Reading a nanobody interface on a DUF2203 family protein, one edit at a time

The target is a DUF2203 family protein from Actinomycetota, and the sequence shown may be only one domain of it. The binder is a nanobody, a single antibody domain that reaches its target mainly through three loops: CDR1, CDR2 and CDR3. Every structure, contact and binding effect described here is a computer prediction, and none has been measured.

Target sequence: MDSDPVDRYFSVEQARAALPDIVEQAERLIDLRWRLADAQFDLQHAEAPDSSVPEAKALEARVHDIVEGFTQQGLQVKGVAPLLLDFPAQVEGREGLLCWLEREPDLAYWHPVELGFMGRRPIPD
Starting design: EVQLVESGGGLVQPGGSLRLSCTTSTSLFIYFVMGWYRQAPGKQRELVASISTNDRKYYADSMKGRFTISRDNARNTVFLEMNNLTTEDTAVYYCNANRDFIPELRSDYWGQGTQVTVSS

The predicted pose of the binder on its target:
């Protein structure tokens, strides 16, 4: 699988400086994700209130908007359950991704593009 | 790749009870809606029970009051307690795990099944 398109590169310092705002939006997405999962569960099993279809669609739209916002900032969204965000970067002279998985307290890991998440390792510093 | 392993099936007399377990090695368990389905010979697979990521539960009408689904996120395990079993409950029982929040990210996994046989 080819790597995702890269709109910009982040330095480690730039990515860490951006992380607090990114985490704030991530927390909103995570809350919406839980609410959407509940709404979808009810719809799948015919125990839903009549208003559940419009509610689920509104929640989907809000999740999609936050994901699009991450992409517009130059991040790659690799998953939303769990939320996995990649910052395109060059690390140790090679193409890489600084990666943040939901609940991680800081931006501490990266991986070479060709190895993917399974190849993640600590950011060298 | 998510692997689901069912256990706890077997032979039981009418009126008896069994507890099924389904365990996965993935740390992604907490993100899955878990379900139990069953299939008797010559019949379509049918939903028995589902449990959401927030521990909300759904049961097919014929199972209400007799079956209880639960999950233990620390052990990556979902359970089905089956009580007051009848011969009509004889089937292969399958564990299902899915993440169905956004269509582009759907995933759906099935176990190999465990046989439950209710007979005198």
């Amino acid at each position: 699988m080819d790597s995702d398109p890269v709109d910009r590169y982040f330095s480690v310092e730039q990515a860490r400086a951006a992380l607090p705002d990114i985490v704030e939006q991530a927390e909103r997405l995570i809350d919406l994700r839980w609410r959407l999962a509940d709404a979808q569960f009810d719809l799948q099993h015919a125990e839903a209130p009549d208003s559940s279809v419009p509610e689920a669609k509104a929640l989907e739209a809000r999740v999609h908007d936050i994901v699009e916002g991450f992409t517009q900032q130059g991040l790659q969204v690799k998953g939303v359950a769990p939320l996995l965000l990649d910052f395109p970067a060059q690390v140790e002279g090679r193409e890489g991704l600084l990666c943040w998985l939901e609940r991680e307290p800081d931006l501490a890991y990266w991986h070479p593009v060709e190895l993917g998440f399974m190849g993640r390792r600590p950011i060298p510093d | 790749e998510v692997q689901l392993v069912e256990s706890g099936g077997g032979l039981v007399q009418p009126g008896g009870s069994l507890r099924l377990s389904c365990t996965t090695s993935t740390s992604l368990f907490i993100y899955f809606v878990m379900g139990w389905y069953r299939q008797a010979p010559g019949k379509q697979r049918e939903l028995v029970a589902s449990i959401s990521t927030n521990d909300r539960k759904y049961y097919a009408d014929s199972m209400k009051g007799r079956f209880t689904i639960s999950r233990d996120n620390a052990r990556n395990t979902v359970f089905l307690e089956m009580n007051n079993l009848t011969t009509e409950d004889t089937a292969v029982y399958y564990c299902n795990a899915n993440r169905d929040f956004i269509p582009e990210l759907r995933s759906d996994y099935w176990g190999q099944g465990t046989q439950v046989t209710v007979s005198s």

Residues are numbered sequentially along each chain as shown, so the nanobody numbers do not follow an antibody numbering scheme.

The starting design sits mostly against helices of the target, with a strand and nearby loops at the edge. In CDR1, binder Y31 lies on target R33, A81 and P82 and hydrogen-bonds to E102, L28 touches P82, and V33 rests on F41. In CDR2, binder S50, S52 and Y58 gather around the same F41, S50 and Y58 also reach H45, T53 meets W34, N54 hydrogen-bonds to D38, and R56 forms a salt bridge with D42. In CDR3, the R99 side chain hydrogen-bonds to the backbone of A81, F101 packs against R33, A37 and A81 while its own backbone hydrogen-bonds to Q40, and L105 touches V80. The target surface is therefore mixed: exposed aromatic and aliphatic groups beside acidic D38, D42 and E102.

Each edit below is tried on the best design so far.

1. Binder F101 sits in CDR3. What happens if this large aromatic residue becomes a smaller aliphatic one, F101→V?
Result: F101→V is predicted to bind more tightly than the starting design, so it is carried forward. The phenylalanine packs on target R33, A37 and A81; the valine packs on L36, A37 and Q40 instead, and the backbone hydrogen bond to Q40 stays. Neighboring D100 gains side-chain hydrogen bonds to the backbone of V80 and A81. A plausible reason is that the smaller side chain lets the loop settle closer to the target.

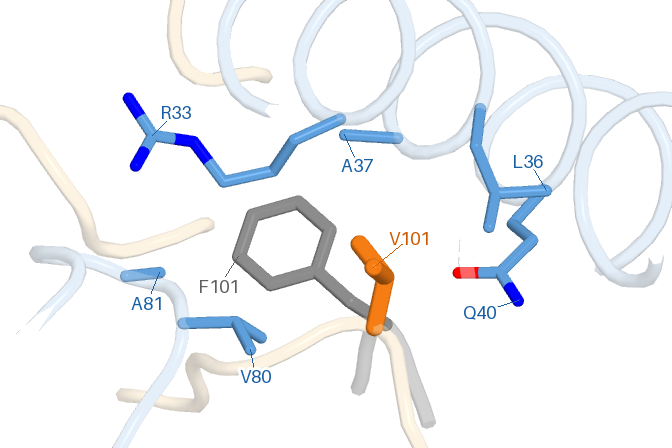
Close-up of F101→V, with the old side chain in gray, the new one in orange and target residues R33, L36, A37, Q40, V80 and A81 in blue. In every panel, a dashed line is a polar contact in that particular model; the description keeps to bonds found in a majority of the models.

2. Binder Y58 sits in CDR2. Does a larger aromatic ring, Y58→W, change the outcome?
Result: Predicted binding is essentially unchanged with Y58→W, and the edit is not kept. Both side chains pack on target F41 and H45, while tyrosine's contact with E47 is lost. Since the aromatic contact with F41 and H45 survives, the touch on E47 probably contributes little.

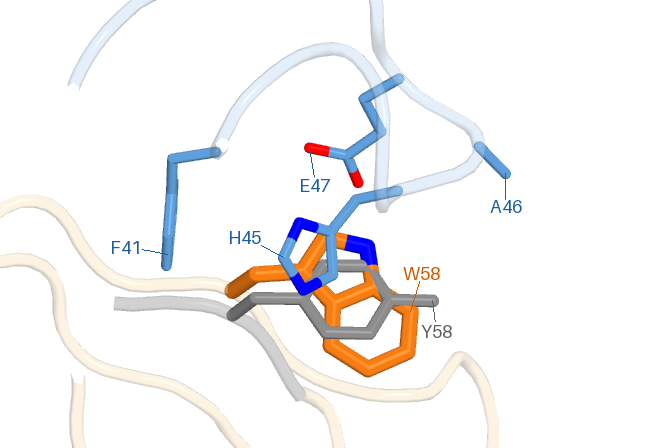
Close-up of Y58→W with target residues F41, H45, A46 and E47.

3. Binder R56, in CDR2, carries a positive charge. Can an uncharged aromatic residue replace it, as in R56→Y?
Result: The calculation strongly disfavors R56→Y, which ranks far worse than the best design so far and is dropped. The arginine forms salt bridges with target D38 and D42 and hydrogen-bonds to the backbone of D38. With tyrosine, the prediction no longer settles on a reliable placement, so there are no new contacts to compare. The likely reason is charge: tyrosine cannot form a salt bridge with the two acids.

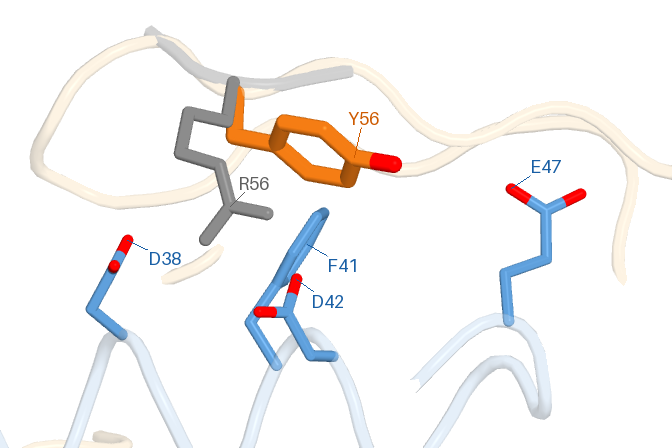
Close-up of R56→Y, with the variant laid onto the earlier design's pose, and target residues D38, F41, D42 and E47.

4. Two edits come together here, S52→T in CDR2 and I102→T in CDR3. How does the best design so far fare with both?
Result: Predicted affinity decreases by a large margin with S52→T + I102→T, and neither edit is kept. At position 52, serine and threonine both pack on target F41. At position 102, isoleucine packs on V63 and V80, whereas threonine makes only a marginal contact with V63. Elsewhere, the binder's N54 loses its hydrogen bond to D38 and D100 loses the one to the V80 backbone. The contacts point toward position 102, where a more polar side chain may suit the apolar valines less well, but the pair does not separate the two edits.

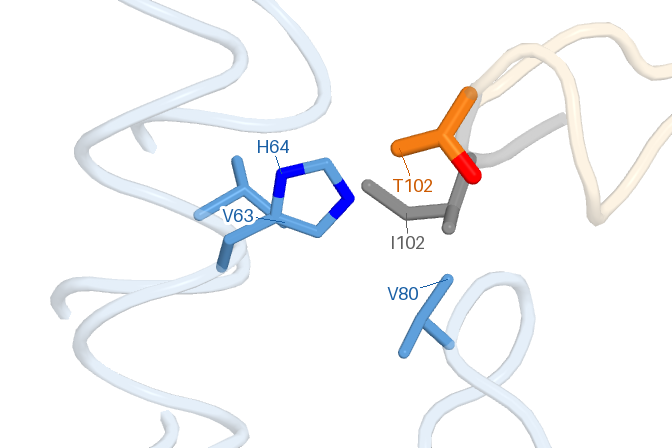
Close-up of I102→T with target residues V63, H64 and V80.

5. Binder N54 sits in CDR2. What does exchanging this neutral polar residue for a long, positively charged one, N54→R, do?
Result: N54→R ranks better than the best design so far and takes its place. Asparagine makes a hydrogen bond to target D38; arginine makes a salt bridge with D38 and also packs on W34. Binder V101 gains contact with R33, while Y58 loses E47. Opposite charges meeting at D38 offer a reasonable explanation.

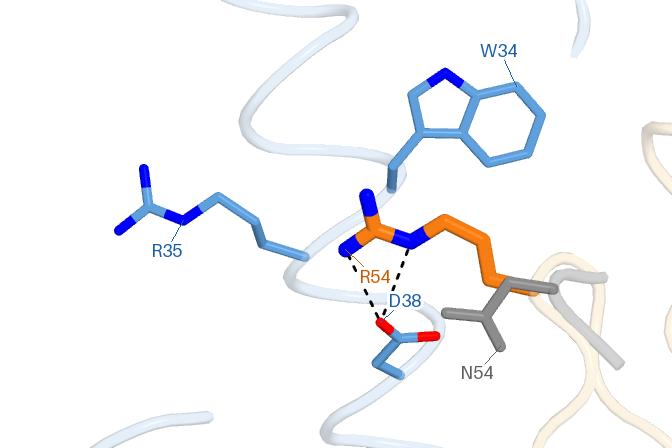
Close-up of N54→R with target residues W34, R35 and D38.

6. Two residues facing the same part of the target change together, V33→M in CDR1 and S50→T in CDR2. Is the pair better, worse or neutral?
Result: V33→M + S50→T leaves predicted binding about where it was, and the best design so far stands. Methionine, like valine, packs on target F41. Threonine keeps serine's contact with F41 and shows a hydrogen bond to H45. The repulsive closeness of binder D61 to target E47 also disappears, yet the ranking does not move. Perhaps these modest changes in size simply preserve the contact with F41.

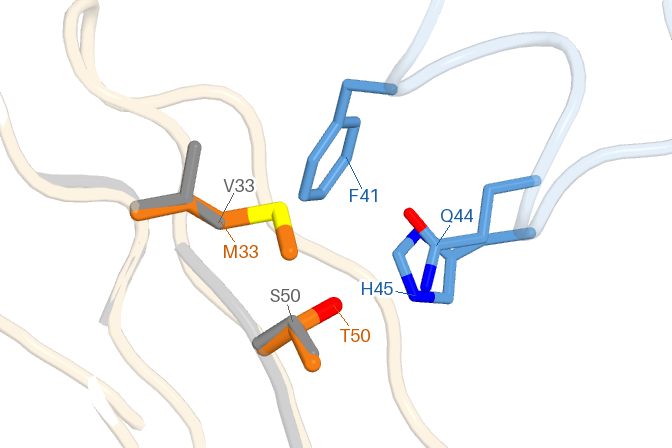
Close-up of S50→T and V33→M with target residues F41, Q44 and H45.

7. Binder Y31 sits in CDR1 at the edge of the interface. Would the larger ring of tryptophan, Y31→W, serve there?
Result: Y31→W is predicted to bind more weakly and is not carried forward. Both residues pack on target R33, W34, A81, P82 and E102, but tryptophan lacks tyrosine's hydrogen bond to E102. Binder T53 also loses its contact with W34. The added bulk may disturb the neighboring loop, though the contacts do not prove it.

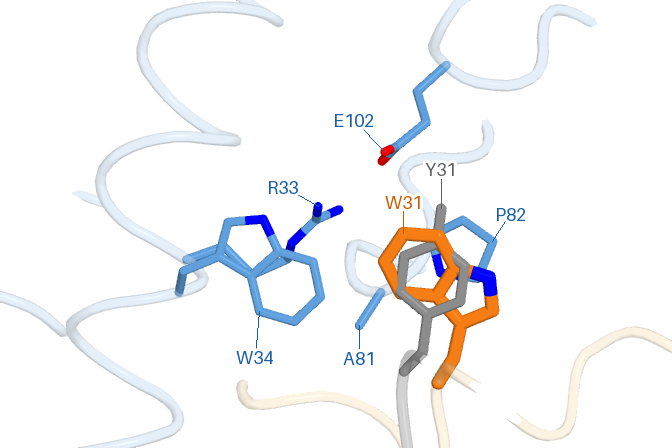
Close-up of Y31→W with target residues R33, W34, A81, P82 and E102.

8. The next design joins I30→T in CDR1 with S52→R in CDR2. Does a further positive charge in CDR2 help when it comes with this change in CDR1?
Result: I30→T + S52→R is disfavored by the calculation, and both edits are left behind. I30 has only a slight contact with target W34, and T30 has no steady one. R52 gains a salt bridge with D38 and packs on W34, A37, D38 and F41, but binder R54 loses its own salt bridge with D38 and its packing on W34. The two arginines may compete for one acid, so that one charge contact replaces another. The separate effect of I30→T remains unknown.

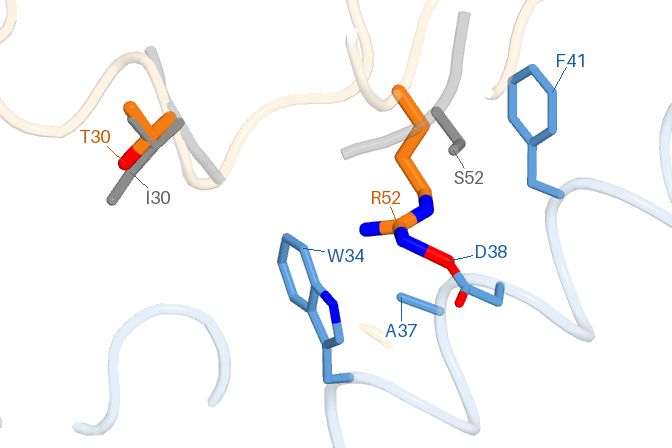
Close-up of S52→R and I30→T with target residues W34, A37, D38 and F41.

9. Returning to binder Y31 in CDR1, can a branched aliphatic side chain, Y31→I, stand in for the ring?
Result: With Y31→I, predicted affinity drops sharply, and the edit is rejected. Tyrosine packs on target R33, W34, A81, P82 and E102 and hydrogen-bonds to E102. For the isoleucine variant, no dependable placement is predicted, so its contacts cannot be read. Isoleucine has neither an aromatic ring nor a hydroxyl, and the loss of one or both is the likely cause.

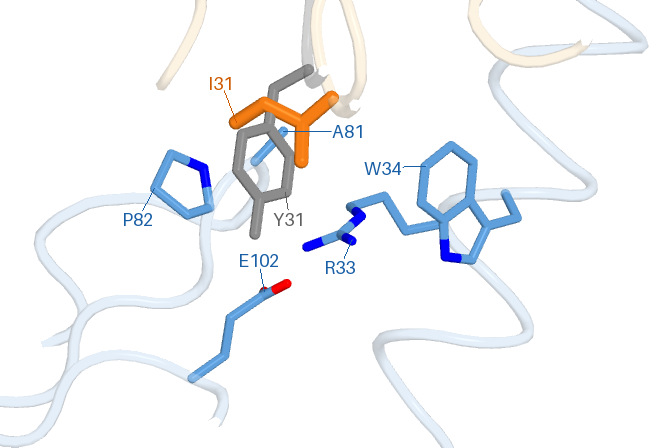
Close-up of Y31→I with target residues R33, W34, A81, P82 and E102.

10. Two CDR3 residues change at once, D100→L and L105→F. What does trading a charge for an aliphatic group, and an aliphatic group for an aromatic one, do?
Result: Predicted binding is improved by D100→L + L105→F, and both edits are carried forward. D100 gives up its hydrogen bonds to the backbone of target V80 and A81, while L100 packs on Q40, F41 and Q44. F105 keeps the contacts with G79 and V80 and adds V77. Binder V101 shifts away from L36, A37 and Q40 and onto V80. Greater apolar contact may outweigh the lost hydrogen bonds, but the pair does not show how much each edit contributes.

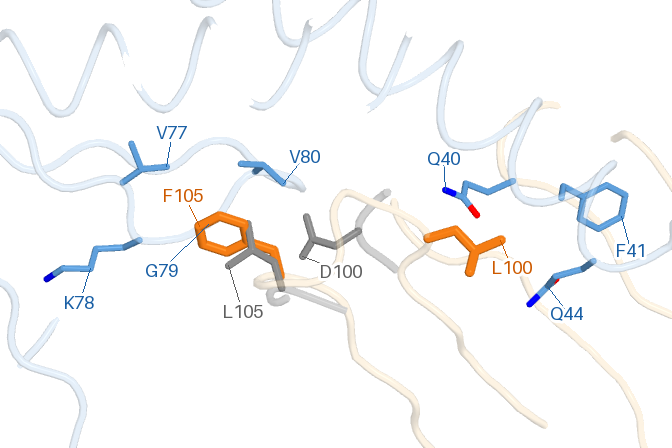
Close-up of D100→L and L105→F, with the old binder laid onto the new pose, and target residues Q40, F41, Q44, V77, K78, G79 and V80.

11. Now Y58→F in CDR2 is paired with F105→L in CDR3, which restores the starting residue at 105. How does the pair compare?
Result: Y58→F + F105→L ranks worse, so the best design so far keeps its tyrosine and phenylalanine. F58 still packs on target F41 and H45 and touches E47 as well. L105 keeps only V80, losing V77 and G79, and binder L100 loses F41. The smaller side chain at 105 is the likelier source of the loss, although the two edits are not tested apart.

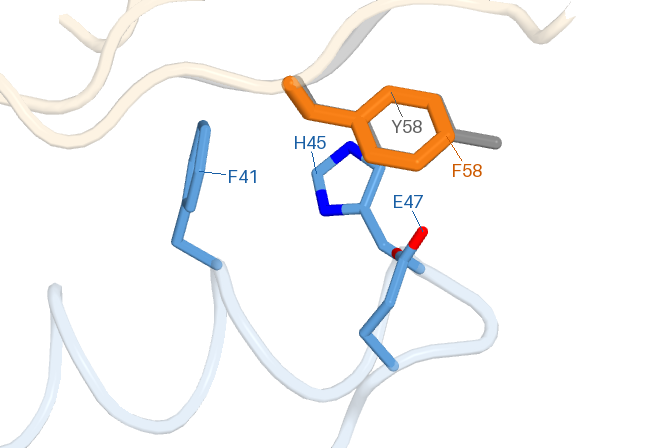
Close-up of Y58→F with target residues F41, H45 and E47.

12. What does the hydroxyl of binder Y31 contribute? Y31→F removes it and leaves the ring.
Result: The calculation puts Y31→F level with the best design so far, which remains in place. Phenylalanine keeps the packing on target R33, W34, A81 and P82 but loses both the hydrogen bond and the packing contact with E102. The aromatic ring therefore appears to matter more here than the hydroxyl.

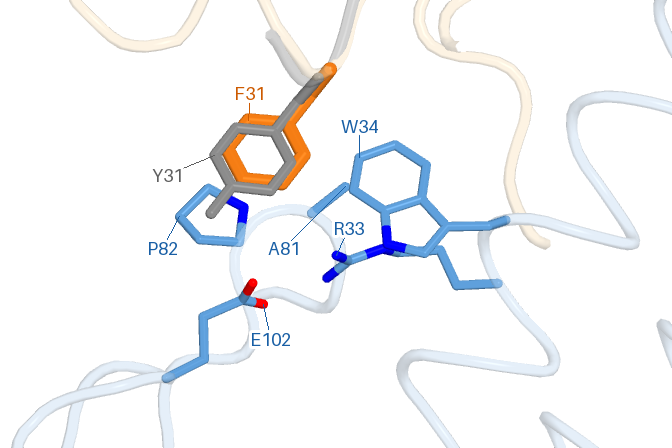
Close-up of Y31→F with target residues R33, W34, A81, P82 and E102.

13. Binder R106 lies toward the end of CDR3. How much depends on its charged side chain, if R106→A removes it?
Result: R106→A brings no clear change in predicted affinity and is not adopted. The arginine's salt bridge with target E60 vanishes, and alanine makes no lasting contact. Binder L100 also loses F41 and Q44, and I102 loses E60. The contacts alone would suggest a loss, so they do not explain this result; the salt bridge may count for little.

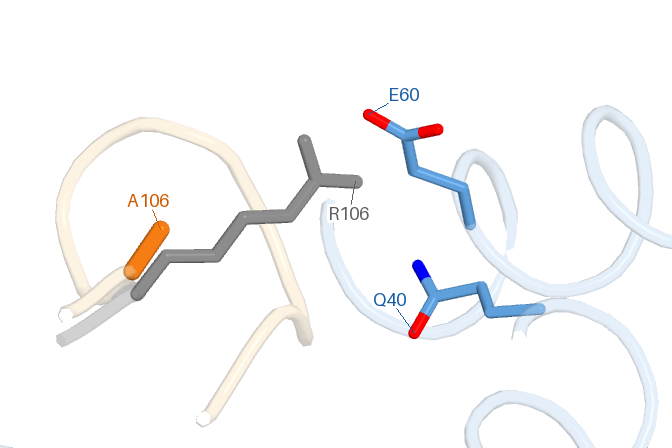
Close-up of R106→A with target residues Q40 and E60.

14. Two CDR1 edits are combined, Y31→F and V33→T. Does the design tolerate both?
Result: Y31→F + V33→T neither improves nor reduces predicted binding to any clear degree, and the best design so far is retained. F31 keeps target R33, W34, A81 and P82 but loses its contacts with E102. T33 packs on F41 as valine does, and binder S50 gains contact with H45. Retaining the ring at 31 and a similar size at 33 may be enough.

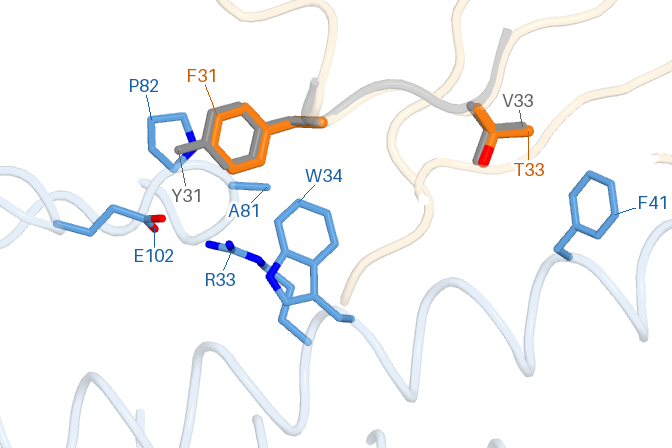
Close-up of Y31→F and V33→T with target residues R33, W34, F41, A81, P82 and E102.

15. Here Y31→W in CDR1 joins R54→L in CDR2, which removes a positive charge. Where does the pair rank?
Result: Y31→W + R54→L is predicted to bind more weakly, and neither edit is kept. W31 retains tyrosine's packing partners but not the hydrogen bond to target E102. L54 loses the salt bridge with D38 and the packing on W34, keeping only a faint contact with D38. Losing the charge opposite D38 probably hurts, but Y31→W also ranked worse alone on an earlier design, so the blame cannot be divided.

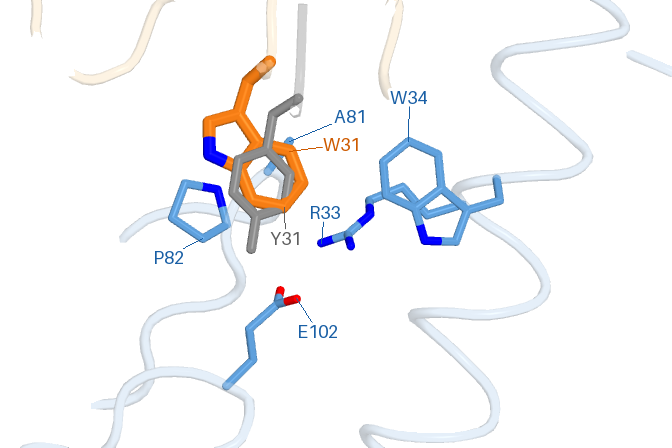
Close-up of Y31→W with target residues R33, W34, A81, P82 and E102.

16. The next design carries Y58→H in CDR2 and L100→R in CDR3. Do these more polar side chains alter the ranking?
Result: Y58→H + L100→R ranks about the same, so the best design so far is unchanged. H58 still packs on target F41 and H45, and its side chain gains a hydrogen bond to the H45 backbone. L100 loses its packing on Q40, F41 and Q44, while R100 makes a hydrogen bond to Q40 through its own backbone. The gains and losses may offset each other, though the pair cannot show this.

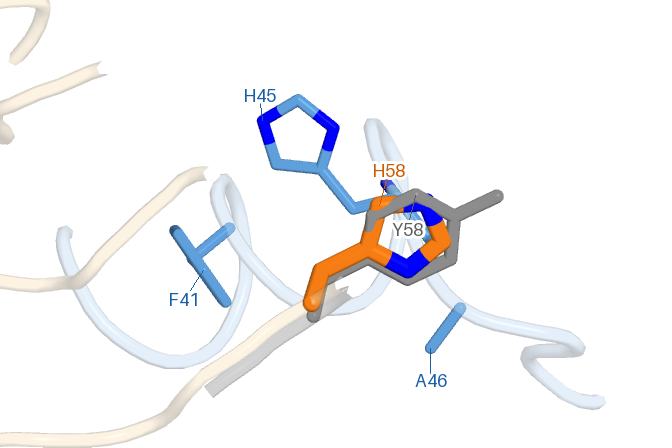
Close-up of Y58→H with target residues F41, H45 and A46.

17. Binder S50 is a small polar residue in CDR2. What if it becomes a larger, apolar one, S50→I?
Result: Predicted binding is reduced by S50→I, and serine stays. Serine packs on target F41 and hydrogen-bonds to H45; isoleucine packs on both residues but makes no hydrogen bond. An apolar side chain cannot replace that polar contact, which may account for the loss, and its extra bulk may add to it.

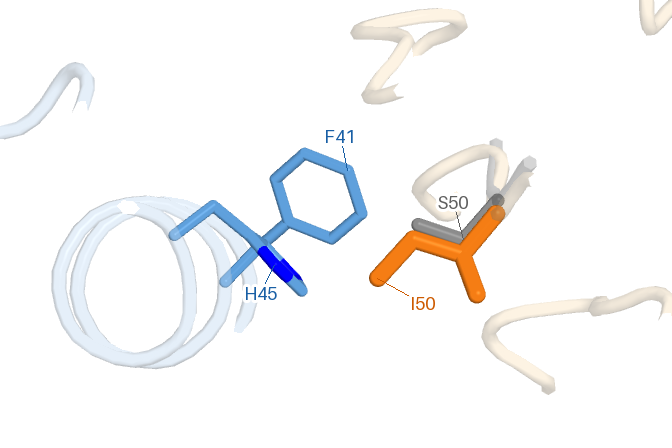
Close-up of S50→I with target residues F41 and H45.

18. Finally, V33→T is tried alone in CDR1. Does a polar side chain of similar size suit this spot?
Result: V33→T is neither favored nor disfavored, and valine is kept. Both residues pack on target F41. Several CDR3 contacts disappear, R99 with A81, L100 with F41 and I102 with E60, yet the ranking holds. Similar size may explain the tolerance at 33; the contacts do not explain why the CDR3 losses cost so little.

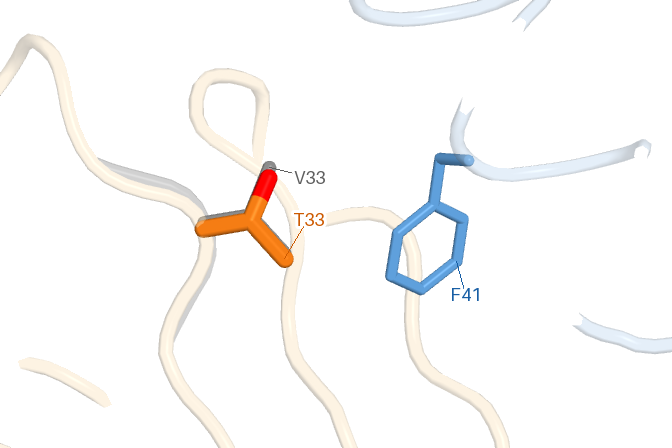
Close-up of V33→T with target residue F41.

The overall best is the design from paragraph 10, which carries F101→V + N54→R + D100→L + L105→F. It ranks far better than the starting design, and its predicted interface is confident.

Final design: EVQLVESGGGLVQPGGSLRLSCTTSTSLFIYFVMGWYRQAPGKQRELVASISTRDRKYYADSMKGRFTISRDNARNTVFLEMNNLTTEDTAVYYCNANRLVIPEFRSDYWGQGTQVTVSS

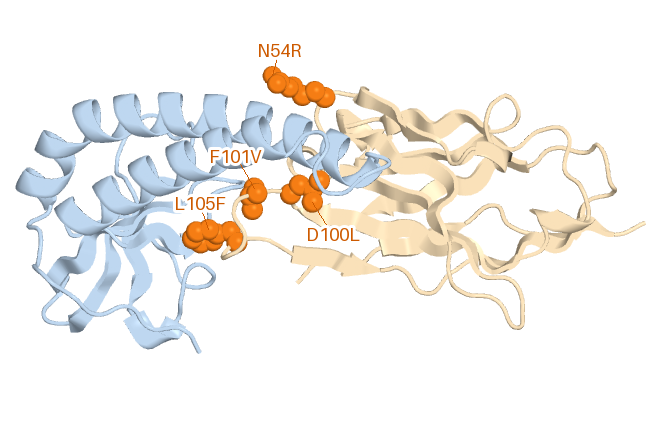
The whole final complex, with the target in pale blue, the binder in pale orange and the side chains that differ from the start as orange spheres.

What does this target want from a binder? The predictions favor positive charge in CDR2 facing the acidic pair D38 and D42. Binder R56 has the clearest support, since its replacement by tyrosine ranks far worse, and arginine at 54 improves on asparagine. A further arginine at 52 is not favored when paired with I30→T, perhaps because D38 is already engaged.

Around target F41, the predictions favor a close fit. Position 50 suits a small polar residue: serine is better than isoleucine, and threonine is tolerated alongside V33→M. Position 33 accepts valine or threonine. Position 58 accepts tyrosine or tryptophan, and histidine is tolerated alongside L100→R.

At binder position 31, beside R33, W34, A81 and P82, the best choice is a ring of moderate size. Tyrosine and phenylalanine rank alike, tryptophan ranks worse and isoleucine far worse.

In CDR3, valine is favored over phenylalanine at 101. Apolar residues at 102 and 105 look useful against the target's valines, with phenylalanine preferred at 105, but those lessons come from paired edits. Position 100 is less certain: leucine arrived in a favorable pair, yet arginine was tolerated in another. R106 appears dispensable.

The predictions therefore advise against removing the positive charge at 56, losing the ring at 31 or placing a bulky apolar group at 50. They also teach caution in counting contacts, because several designs lose some without any clear change in rank.